# Side-chain replacements in an antibody against a ParE-like toxin domain

The target is a ParE-like toxin domain-containing protein from the PVC group of bacteria. Its site combines a helical surface, bearing aromatic and charged side chains, with neighbouring strands. The binder is an antibody Fv.

Target sequence: MTSHALKSFWKCYDKLPAHIQKLADKNFALFKGNPWHPSLGFSKKGEIYTVEIGRSYRALARERNGHYYWFWIGTHEEYNKFQF

Starting binder: VH: DVQLQESGPSLVKPSQTLSLTCSVTGDVDTVHILSWIRKFPGNRLEYMGYVLSYGITDYNPSLKSRISITRDTSKNQYYLDLNSVTTEDTATYYCANLINNYWGQGTLVTVSA VL: DIVLTQSPATLSVTPGNSVSLSCRASQSVFENLHWYQQKSHESPRLLIKFADDLVSGIPSRFSGSGSGTDFTLSINSVETEDFGMYFCQQFDRFLTTFGGGTKLEIK

Predicted structure:
């Protein structure tokens, strides 16, 4: 499974607490091996794919031709405000 | 701030295992990924691989059969083991956190009979 | 497998002149391309991140451009402290690669 982290993702990532950055790194390593790993909660809402980063954080991607382009990471509360 | 420092032998014989330590000091909780990079005598850099603080690793395919990167979180230390070395493994070895842009000073390891 | 090809391998320049260094990726890396400087006996120093974002503390004579597969590092009015090796690095996934480097030397 091929995924890419865009510049906008990394700008969001830089603002995260250190323990969430650690968990994000773990989850994206797991995604590389198996995007359907149970702890990821990988799912699609509209045209956007999501994974869970702990209980309180989410990361968002768009998909093109089997590639996932992660463009945002933030709190679950922020994610809910961006509902599509 | 975080400081990274490599340590280990400066001379290793061919066929042996090259073993290095990266010691992390300062804000150690911010180091959640540790990478090893080496610079060959011709000034070429090679990314070797990483380990996450959770223990997940990934390695450069060219090294995958010979490399192991591990950690001891209680000591804030990270380790590189490279098996079956040859003279072509002579290089300056760096540990780094590339996400936060922290680099060690580098340690030269010479592989020679 | 992403390969980064830097050119030229060596670039000789008189201080005060401007130069451009090339990095070409074998497949698109979007803007996930970074530039490092490495002087003798020093660790690599990050200059530019995400193709064109100048790192805090790096002189404004350094700039980057490009996206996708073709990237350029420009040095306006080269100073004597600028001589050394320059590397591009792709950071599209956790496992990263470096280019072969360009040596900037005094003419």
């Amino acid at each position: 499974m091929t995924s890419h982290a865009l510049k906008s993702f990394w700008k969001c990532y830089d603002k995260l607490p250190a323990h969430i950055q650690k968990l994000a790194d773990k989850n994206f390593a797991l995604f590389k091996g198996n995007p359907w790993h149970p702890s990821l909660g990988f799912s699609k809402k509209g045209e956007i794919y999501t994974v869970e980063i702990g209980r309180s954080y989410r990361a968002l991607a768009r998909e093109r031709n089997g590639h996932y382009y992660w463009f945002w990471i933030g709190t679950h509360e922020e994610y809910n405000k961006f509902q599509f | 701030d975080v400081q990274l420092q490599e340590s280990g032998p400066s001379l290793v014989k061919p066929s042996q295992t090259l073993s290095l330590t990266c010691s992390v000091t300062g804000d150690v909780d911010t180091v959640h990924i540790l990478s090893w990079i080496r610079k060959f005598p011709g000034n070429r850099l090679e990314y070797m691989g990483y380990v996450l603080s959770y223990g997940i690793t990934d390695y450069n395919p060219s090294l995958k059969s010979r490399i192991s990167i591990t950690r001891d979180t209680s000591k804030n230390q990270y380790y590189l083991d490279l098996n079956s070395v040859t003279t072509e493994d002579t290089a300056t070895y760096y540990c780094a956190n590339l996400i936060n842009n922290y680099w060690g000073q580098g340690t030269l390891v010479t592989v020679s009979a | 497998d992403i390969v980064l090809t830097q050119s030229p391998a060596t670039l000789s320049v008189t201080p005060g002149n401007s130069v451009s260094l090339s990095c070409r990726a074998s497949q698109s890396v979007f803007e996930n391309l970074h530039w490092y400087q490495q002087k003798s006996h020093e660790s690599p120093r990050l200059l530019i991140k995400f193709a064109d974002d100048l790192v805090s503390g790096i002189p404004s004579r350094f700039s980057g451009s490009g996206s996708g597969t073709d990237f350029t590092l420009s040095i306006n009015s080269v100073e004597t402290e600028d001589f050394g090796m320059y590397f591009c690095q792709q950071f599209d996934r956790f496992l990263t690669t470096f280019g072969g480097g360009t040596k900037l030397e005094i003419k």

All structures and binding effects here are model predictions, and experiments might show something different.

Binder residues carry H: or L: for the heavy or light chain, while target residues have no prefix. Numbering is sequential along each chain. Each candidate is built from and compared with the reference, the best design so far, which is initially the starting binder.

## L:Asn32Asp/L:Phe94Leu

Q: L:Asn32 hydrogen-bonds to the Ala5 backbone, and L:Phe94 rests against Asp25, Phe28 and Ala29. Does L:Asn32Asp/L:Phe94Leu do anything to predicted binding?

A: Yes, it weakens it greatly, and the reference stays. The candidate has no reliable pose from which to read contacts. Aspartate lacks asparagine's hydrogen-bond donor and leucine lacks a flat ring, so either could be responsible.

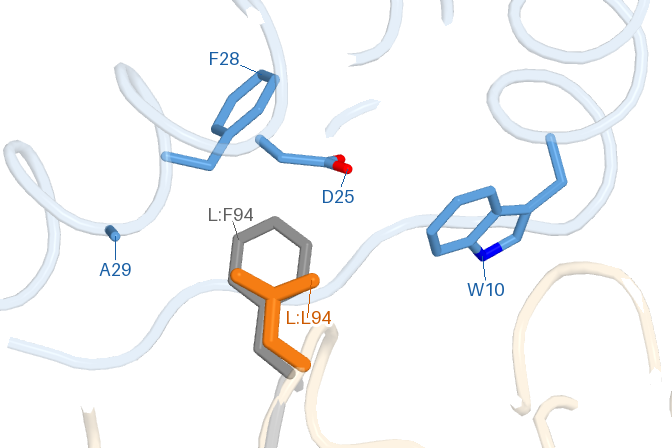
L:Phe94Leu near Trp10, Asp25, Phe28 and Ala29, with the old side chain gray, the new one orange and target residues blue. Here and below, any dashes link polar atoms that lie close in one sampled model; the text goes by what most predictions agree on, which may be fewer bonds.

## H:Asp29Asn/L:Leu95Ile

Q: H:Asp29 only grazes Ala18, as L:Leu95 does Lys32. In your opinion, does H:Asp29Asn/L:Leu95Ile push predicted affinity up or down?

A: Neither direction, it seems, so the reference stands. The new residues make no lasting target contact, and there was probably little to lose at these peripheral positions.

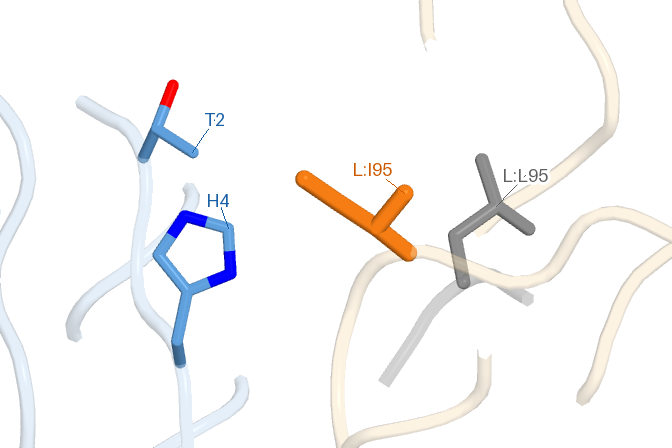
L:Leu95Ile with Thr2 and His4, the old binder overlaid on the new pose.

## H:Ile99Val/L:Phe50Gly

Q: H:Ile99 lies against Tyr13, and L:Phe50, in CDR-L2, against Lys7 and Trp10. What is your call on H:Ile99Val/L:Phe50Gly: keep, cut or indifferent?

A: Indifferent; predicted binding is flat, and neither is adopted. Valine still meets Tyr13, while glycine merely brushes Lys7. New contacts may offset the missing ring: L:Asn32 hydrogen-bonds to Trp10, L:Lys49 forms a salt bridge with Asp14, and H:His32 packs against Asp25.

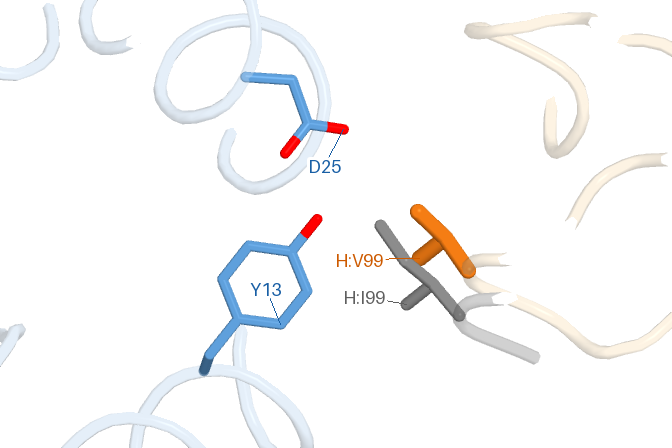
H:Ile99Val beside Tyr13 and Asp25.

## H:Asp29Ile/H:Ile99Val/L:Phe50Ile

Q: These positions again start out grazing Ala18, meeting Tyr13, and covering Lys7 and Trp10, respectively. Does H:Asp29Ile/H:Ile99Val/L:Phe50Ile change predicted binding at all?

A: Not really, and the reference is unchanged. H:Ile29 finds no steady partner, H:Val99 skims Tyr13 and Asp25, and L:Ile50 leans on Trp10. H:Leu52 leaves Asp25, but the previous candidate's new contacts reappear. L:50 evidently need not be aromatic.

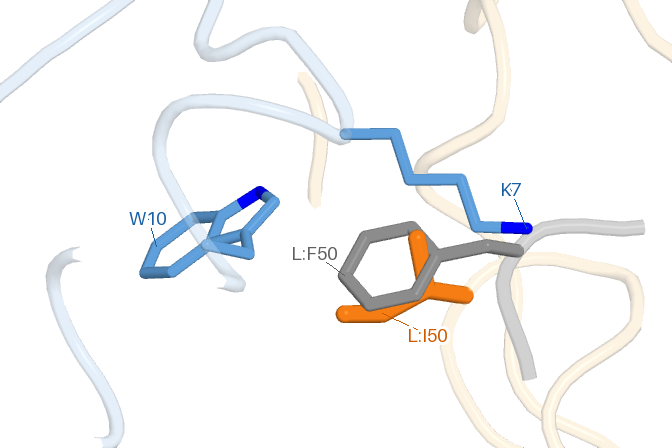
L:Phe50Ile beside Lys7 and Trp10.

## H:Tyr50Asp/L:Phe94Val

Q: H:Tyr50 just reaches Ala29, part of the patch L:Phe94 covers along with Asp25 and Phe28. Which way does H:Tyr50Asp/L:Phe94Val move predicted affinity?

A: Far down, so it is discarded. No dependable pose emerges. A second aliphatic residue at L:94 accompanying a large loss suggests that a ring matters there, although the new charge at H:50 could also be costly.

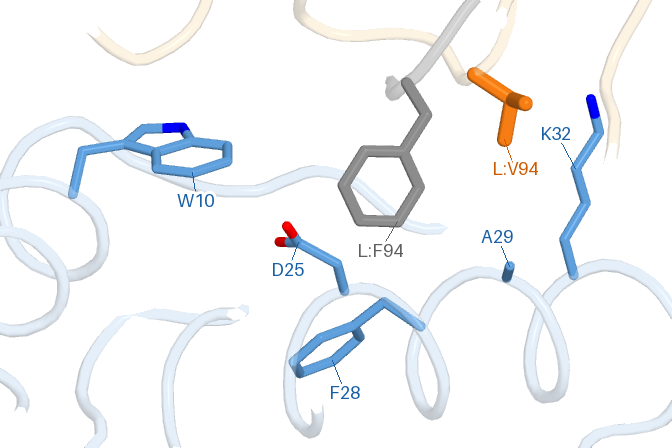
L:Phe94Val overlaid on the reference pose, near Trp10, Asp25, Phe28, Ala29 and Lys32.

## L:Phe50Tyr/L:Asp53Asn/L:Asp92Gln

Q: L:Phe50 covers Lys7 and Trp10, L:Asp53 makes a salt bridge with Lys7, and L:Asp92 packs against and hydrogen-bonds to His4. Would you keep L:Phe50Tyr/L:Asp53Asn/L:Asp92Gln, cut it or shrug?

A: Cut; predicted binding worsens sharply, and the binder cannot be placed with confidence. Removing two negative charges that face lysine and histidine is a plausible cause, but tyrosine's added hydroxyl cannot be excluded.

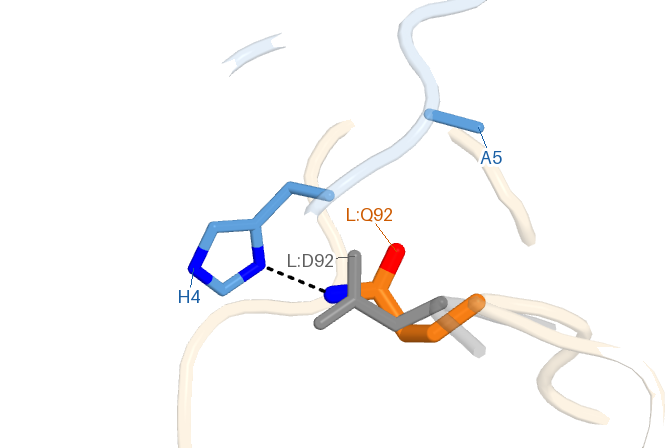
L:Asp92Gln beside His4 and Ala5.

## H:Asp29Ser/H:Leu52Asn/L:Asp92Glu

Q: H:Asp29 grazes Ala18, H:Leu52 rests on Asp25, and L:Asp92 engages His4. Does H:Asp29Ser/H:Leu52Asn/L:Asp92Glu affect predicted binding?

A: Yes, it weakens it greatly, and the reference remains. The pose is again uncertain. Glutamate preserves the charge but, like glutamine, adds a carbon, so the His4 contact may need aspartate's short reach. The heavy-chain replacements leave that inference unproven.

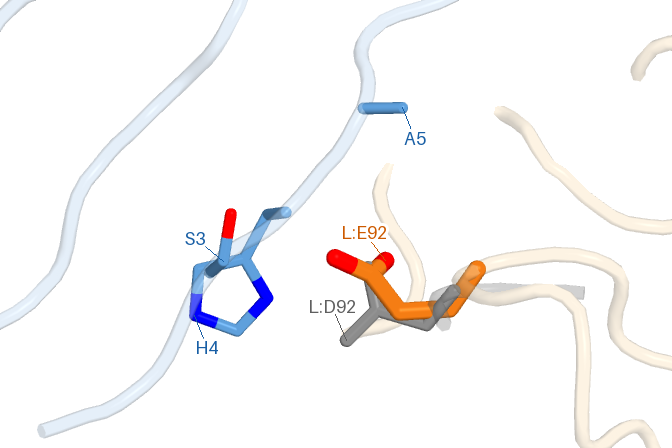
L:Asp92Glu beside Ser3, His4 and Ala5.

## H:Asp29Ser/H:Asp58Glu

Q: H:Asp29 sits lightly by Ala18, and H:Asp58 forms a salt bridge with Lys32. Do you expect H:Asp29Ser/H:Asp58Glu to raise or lower affinity?

A: Neither, by the prediction, so nothing carries forward. Serine still brushes Ala18, and glutamate retains the bridge while packing against Lys32. A flexible lysine can probably accommodate either acid. The result also makes H:Asp29Ser an unlikely cause of the previous loss.

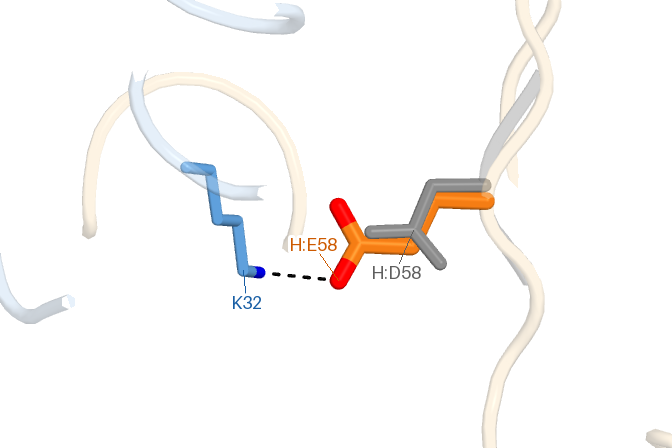
H:Asp58Glu beside Lys32.

## L:Arg93Leu/L:Phe94His

Q: In CDR-L3, L:Arg93 skims Thr2, Ser3 and His4, while L:Phe94 covers Asp25, Phe28 and Ala29. Your verdict on L:Arg93Leu/L:Phe94His: keep, cut or indifferent?

A: Keep; predicted binding improves, and this becomes the reference. Leucine packs against Ser3, Ala5, Trp10 and Phe28, a largely nonpolar patch that probably suits it better than charged arginine. Histidine preserves a flat ring against Asp25 and Phe28. Their separate contributions are unknown.

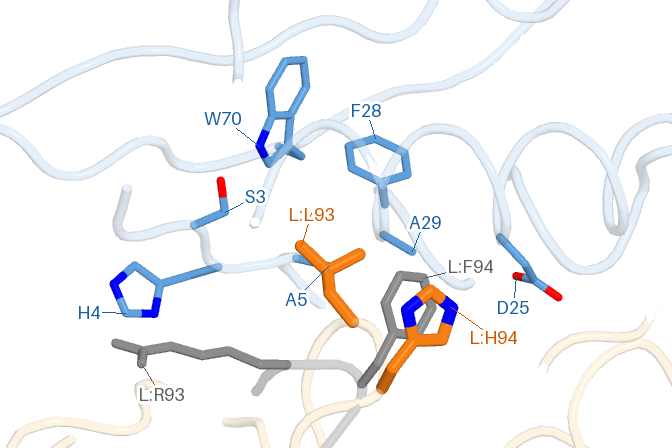
L:Arg93Leu/L:Phe94His among Ser3, His4, Ala5, Asp25, Phe28, Ala29 and Trp70.

## H:Leu52Asn/H:Tyr54Phe/L:Leu93Trp

Q: H:Leu52 now meets Asp25 and Lys26, H:Tyr54 meets Lys22 and Lys26, and L:Leu93 lies against Ser3, Ala5, Trp10 and Phe28. Does H:Leu52Asn/H:Tyr54Phe/L:Leu93Trp do anything to predicted binding?

A: Yes, it strengthens it, and all three enter the reference. Tryptophan hydrogen-bonds to Ser3, including its backbone, and packs against His4, Ala5, Phe9, Trp10, Phe28 and Trp70. A broad ring with a hydrogen-bond donor seems well matched to this aromatic pocket, though the gain belongs to the whole set.

H:Phe54 adds Leu23 to its contacts, while H:Asn52 only grazes Asp25. Nearby, H:Asp29 forms a salt bridge with Lys22, H:Ser53 meets that lysine and H:Ile33 meets Asp25, while H:Ile56 leaves Leu30. H:Leu52Asn is tolerated here, which points further toward L:Asp92Glu in the earlier loss.

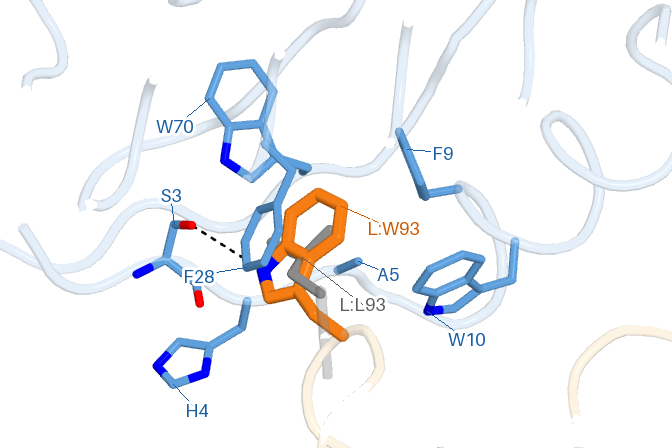
L:Leu93Trp among Ser3, His4, Ala5, Phe9, Trp10, Phe28 and Trp70.

## L:Glu31Lys/L:Phe50Met

Q: L:Glu31 lies against Lys7, and L:Phe50 now spans Lys7, Trp10 and Lys11. Does L:Glu31Lys/L:Phe50Met send predicted affinity up or down?

A: Steeply down, and the reference holds. No trustworthy pose is found. Since L:50 has tolerated glycine and isoleucine, the likelier cause is the charge reversal, which would put a lysine beside Lys7.

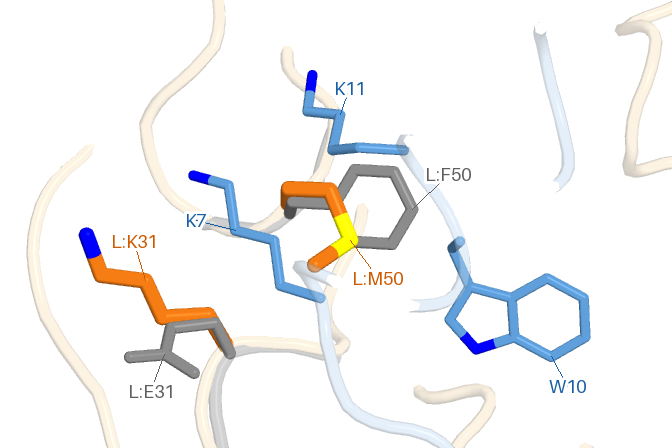
L:Glu31Lys/L:Phe50Met overlaid on the reference pose, near Lys7, Trp10 and Lys11.

## H:Ile99Ala/L:Leu95Arg

Q: H:Ile99, in CDR-H3, rests on Tyr13, and L:Leu95 has no regular target partner. How would you call H:Ile99Ala/L:Leu95Arg: keep, cut or indifferent?

A: Keep; predicted binding improves, giving a new reference. Neither new residue holds a steady target contact. H:His32 switches its hydrogen bond from Gln21 to Tyr13, H:Asp29 gains a backbone hydrogen bond with Lys22, and the H:Asp58 bridge to Lys32 disappears. Alanine may make room for Tyr13 to meet the histidine, but the contacts do not clearly explain the gain.

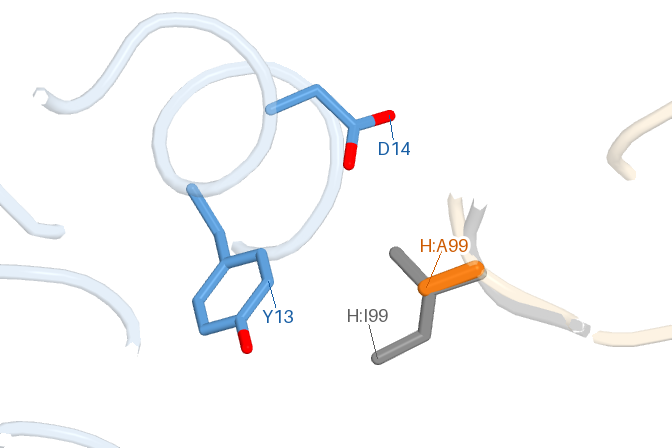
H:Ile99Ala near Tyr13 and Asp14.

## H:Ile56Thr/L:Phe91Tyr

Q: H:Ile56 sits against Ala29, and L:Phe91 against Trp10. Does H:Ile56Thr/L:Phe91Tyr make any difference to predicted binding?

A: Yes, it weakens it greatly, and both are dropped. Neither new residue stays in contact with the target. Also lost are the H:Asp29 backbone bond with Lys22, the H:Phe54 contact with Leu23, and a bridge from L:Lys49 to Asp14. Each replacement brings a hydroxyl to a nonpolar contact, where shedding its water may be costly.

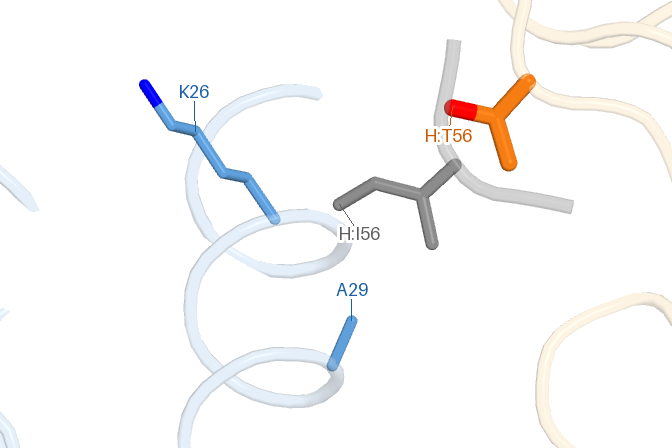
H:Ile56Thr near Lys26 and Ala29.

## H:Ser53Lys/H:Phe54Leu

Q: In CDR-H2, H:Ser53 touches Lys22, and H:Phe54 spreads over Lys22, Leu23 and Lys26. What is your view of H:Ser53Lys/H:Phe54Leu: is predicted affinity up or down?

A: Down by a wide margin, so the reference stays. The new lysine lies close to Lys22, and leucine reaches only Lys26. H:Asp29 loses its backbone bond with Lys22, and H:Ile56 leaves Ala29. Charge repulsion and reduced packing could both contribute.

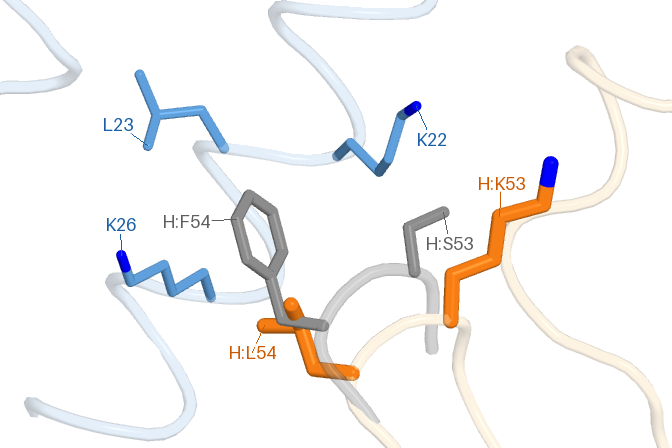
H:Ser53Lys/H:Phe54Leu beside Lys22, Leu23 and Lys26.

## H:Ile56Trp/L:Phe50Leu

Q: H:Ile56 contacts Ala29, while L:Phe50 contacts Lys7, Trp10 and Lys11. Is H:Ile56Trp/L:Phe50Leu one to keep, cut or feel indifferent about?

A: Indifferent; predicted binding is level, and the reference is retained. H:Trp56 packs against Lys26 instead. Leucine holds Lys7 and Trp10 and adds a backbone hydrogen bond with Lys7. L:Trp93 gains Ala24 and Asp25 but loses its bond to the Ser3 backbone, while H:Phe54 leaves Leu23 and H:Asp29 loses its backbone bond with Lys22. These exchanges may roughly cancel.

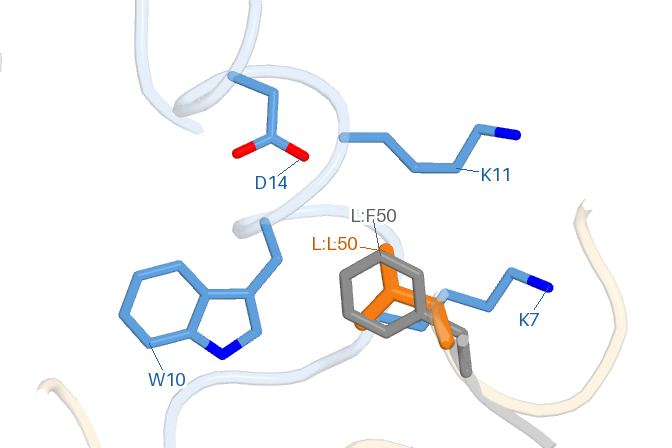
L:Phe50Leu near Lys7, Trp10, Lys11 and Asp14.

## L:Phe30Tyr/L:Asp53Pro

Q: L:Phe30 nestles against His4, Leu6 and Tyr69, and L:Asp53 makes salt bridges with Lys7 and Lys11. Does L:Phe30Tyr/L:Asp53Pro alter predicted binding?

A: Yes, it weakens it, and neither is adopted. Tyrosine keeps the same partners, but proline only brushes Lys7. L:Asp52 also loses its bridge to Lys7, L:Phe50 leaves Lys11, and H:Asp29 loses its backbone bond with Lys22. Disrupted charge pairing in CDR-L2 is the likelier explanation, consistent with the loss when L:Asp53Asn was present.

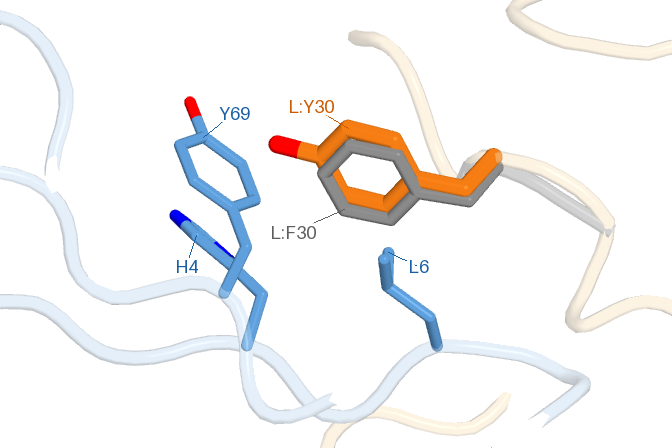
L:Phe30Tyr beside His4, Leu6 and Tyr69.

## The resulting design

The best design overall carries H:Leu52Asn/H:Tyr54Phe/H:Ile99Ala and L:Arg93Trp/L:Phe94His/L:Leu95Arg. It is predicted to bind far better than the starting binder, and its interface is modelled with confidence.

Final binder: VH: DVQLQESGPSLVKPSQTLSLTCSVTGDVDTVHILSWIRKFPGNRLEYMGYVNSFGITDYNPSLKSRISITRDTSKNQYYLDLNSVTTEDTATYYCANLANNYWGQGTLVTVSA VL: DIVLTQSPATLSVTPGNSVSLSCRASQSVFENLHWYQQKSHESPRLLIKFADDLVSGIPSRFSGSGSGTDFTLSINSVETEDFGMYFCQQFDWHRTTFGGGTKLEIK

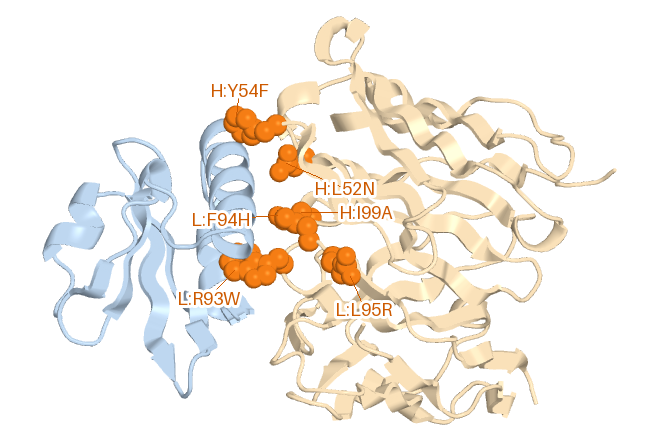
The whole final complex, with the target pale blue, the binder pale orange and side chains that differ from the start as orange spheres.

## What this target wants from a binder

Because replacements came in groups, preferences at single positions are inferences. The predictions favor a large aromatic at L:93, where tryptophan fills the pocket lined by Phe9, Trp10, Phe28 and Trp70 and bonds to the Ser3 backbone. They favor a ring at L:94, where histidine meets Trp10 and hydrogen-bonds to Asp25. Phenylalanine suits L:91 against Trp10, L:30 against His4, Leu6 and Tyr69, and H:54 across Lys22, Leu23 and Lys26.

Around this packing, they favor acids at L:31, L:52 and L:53 near Lys7, with L:53 also reaching Lys11, and retaining L:Lys49 opposite Asp14. L:Asn32, bonded to the Ala5 backbone, and the short L:Asp92 are worth preserving. So is H:His32, which bonds to Tyr13 when H:99 is alanine. H:56 accepts isoleucine or tryptophan, L:50 tolerates glycine, isoleucine or leucine, and H:29 was permissive in the starting binder.

The predictions argue against placing lysine beside Lys7 or Lys22, removing the acid at L:53, lengthening L:92, swapping the rings at L:94 or H:54 for aliphatic side chains, and adding hydroxyls at H:56 and L:91 together.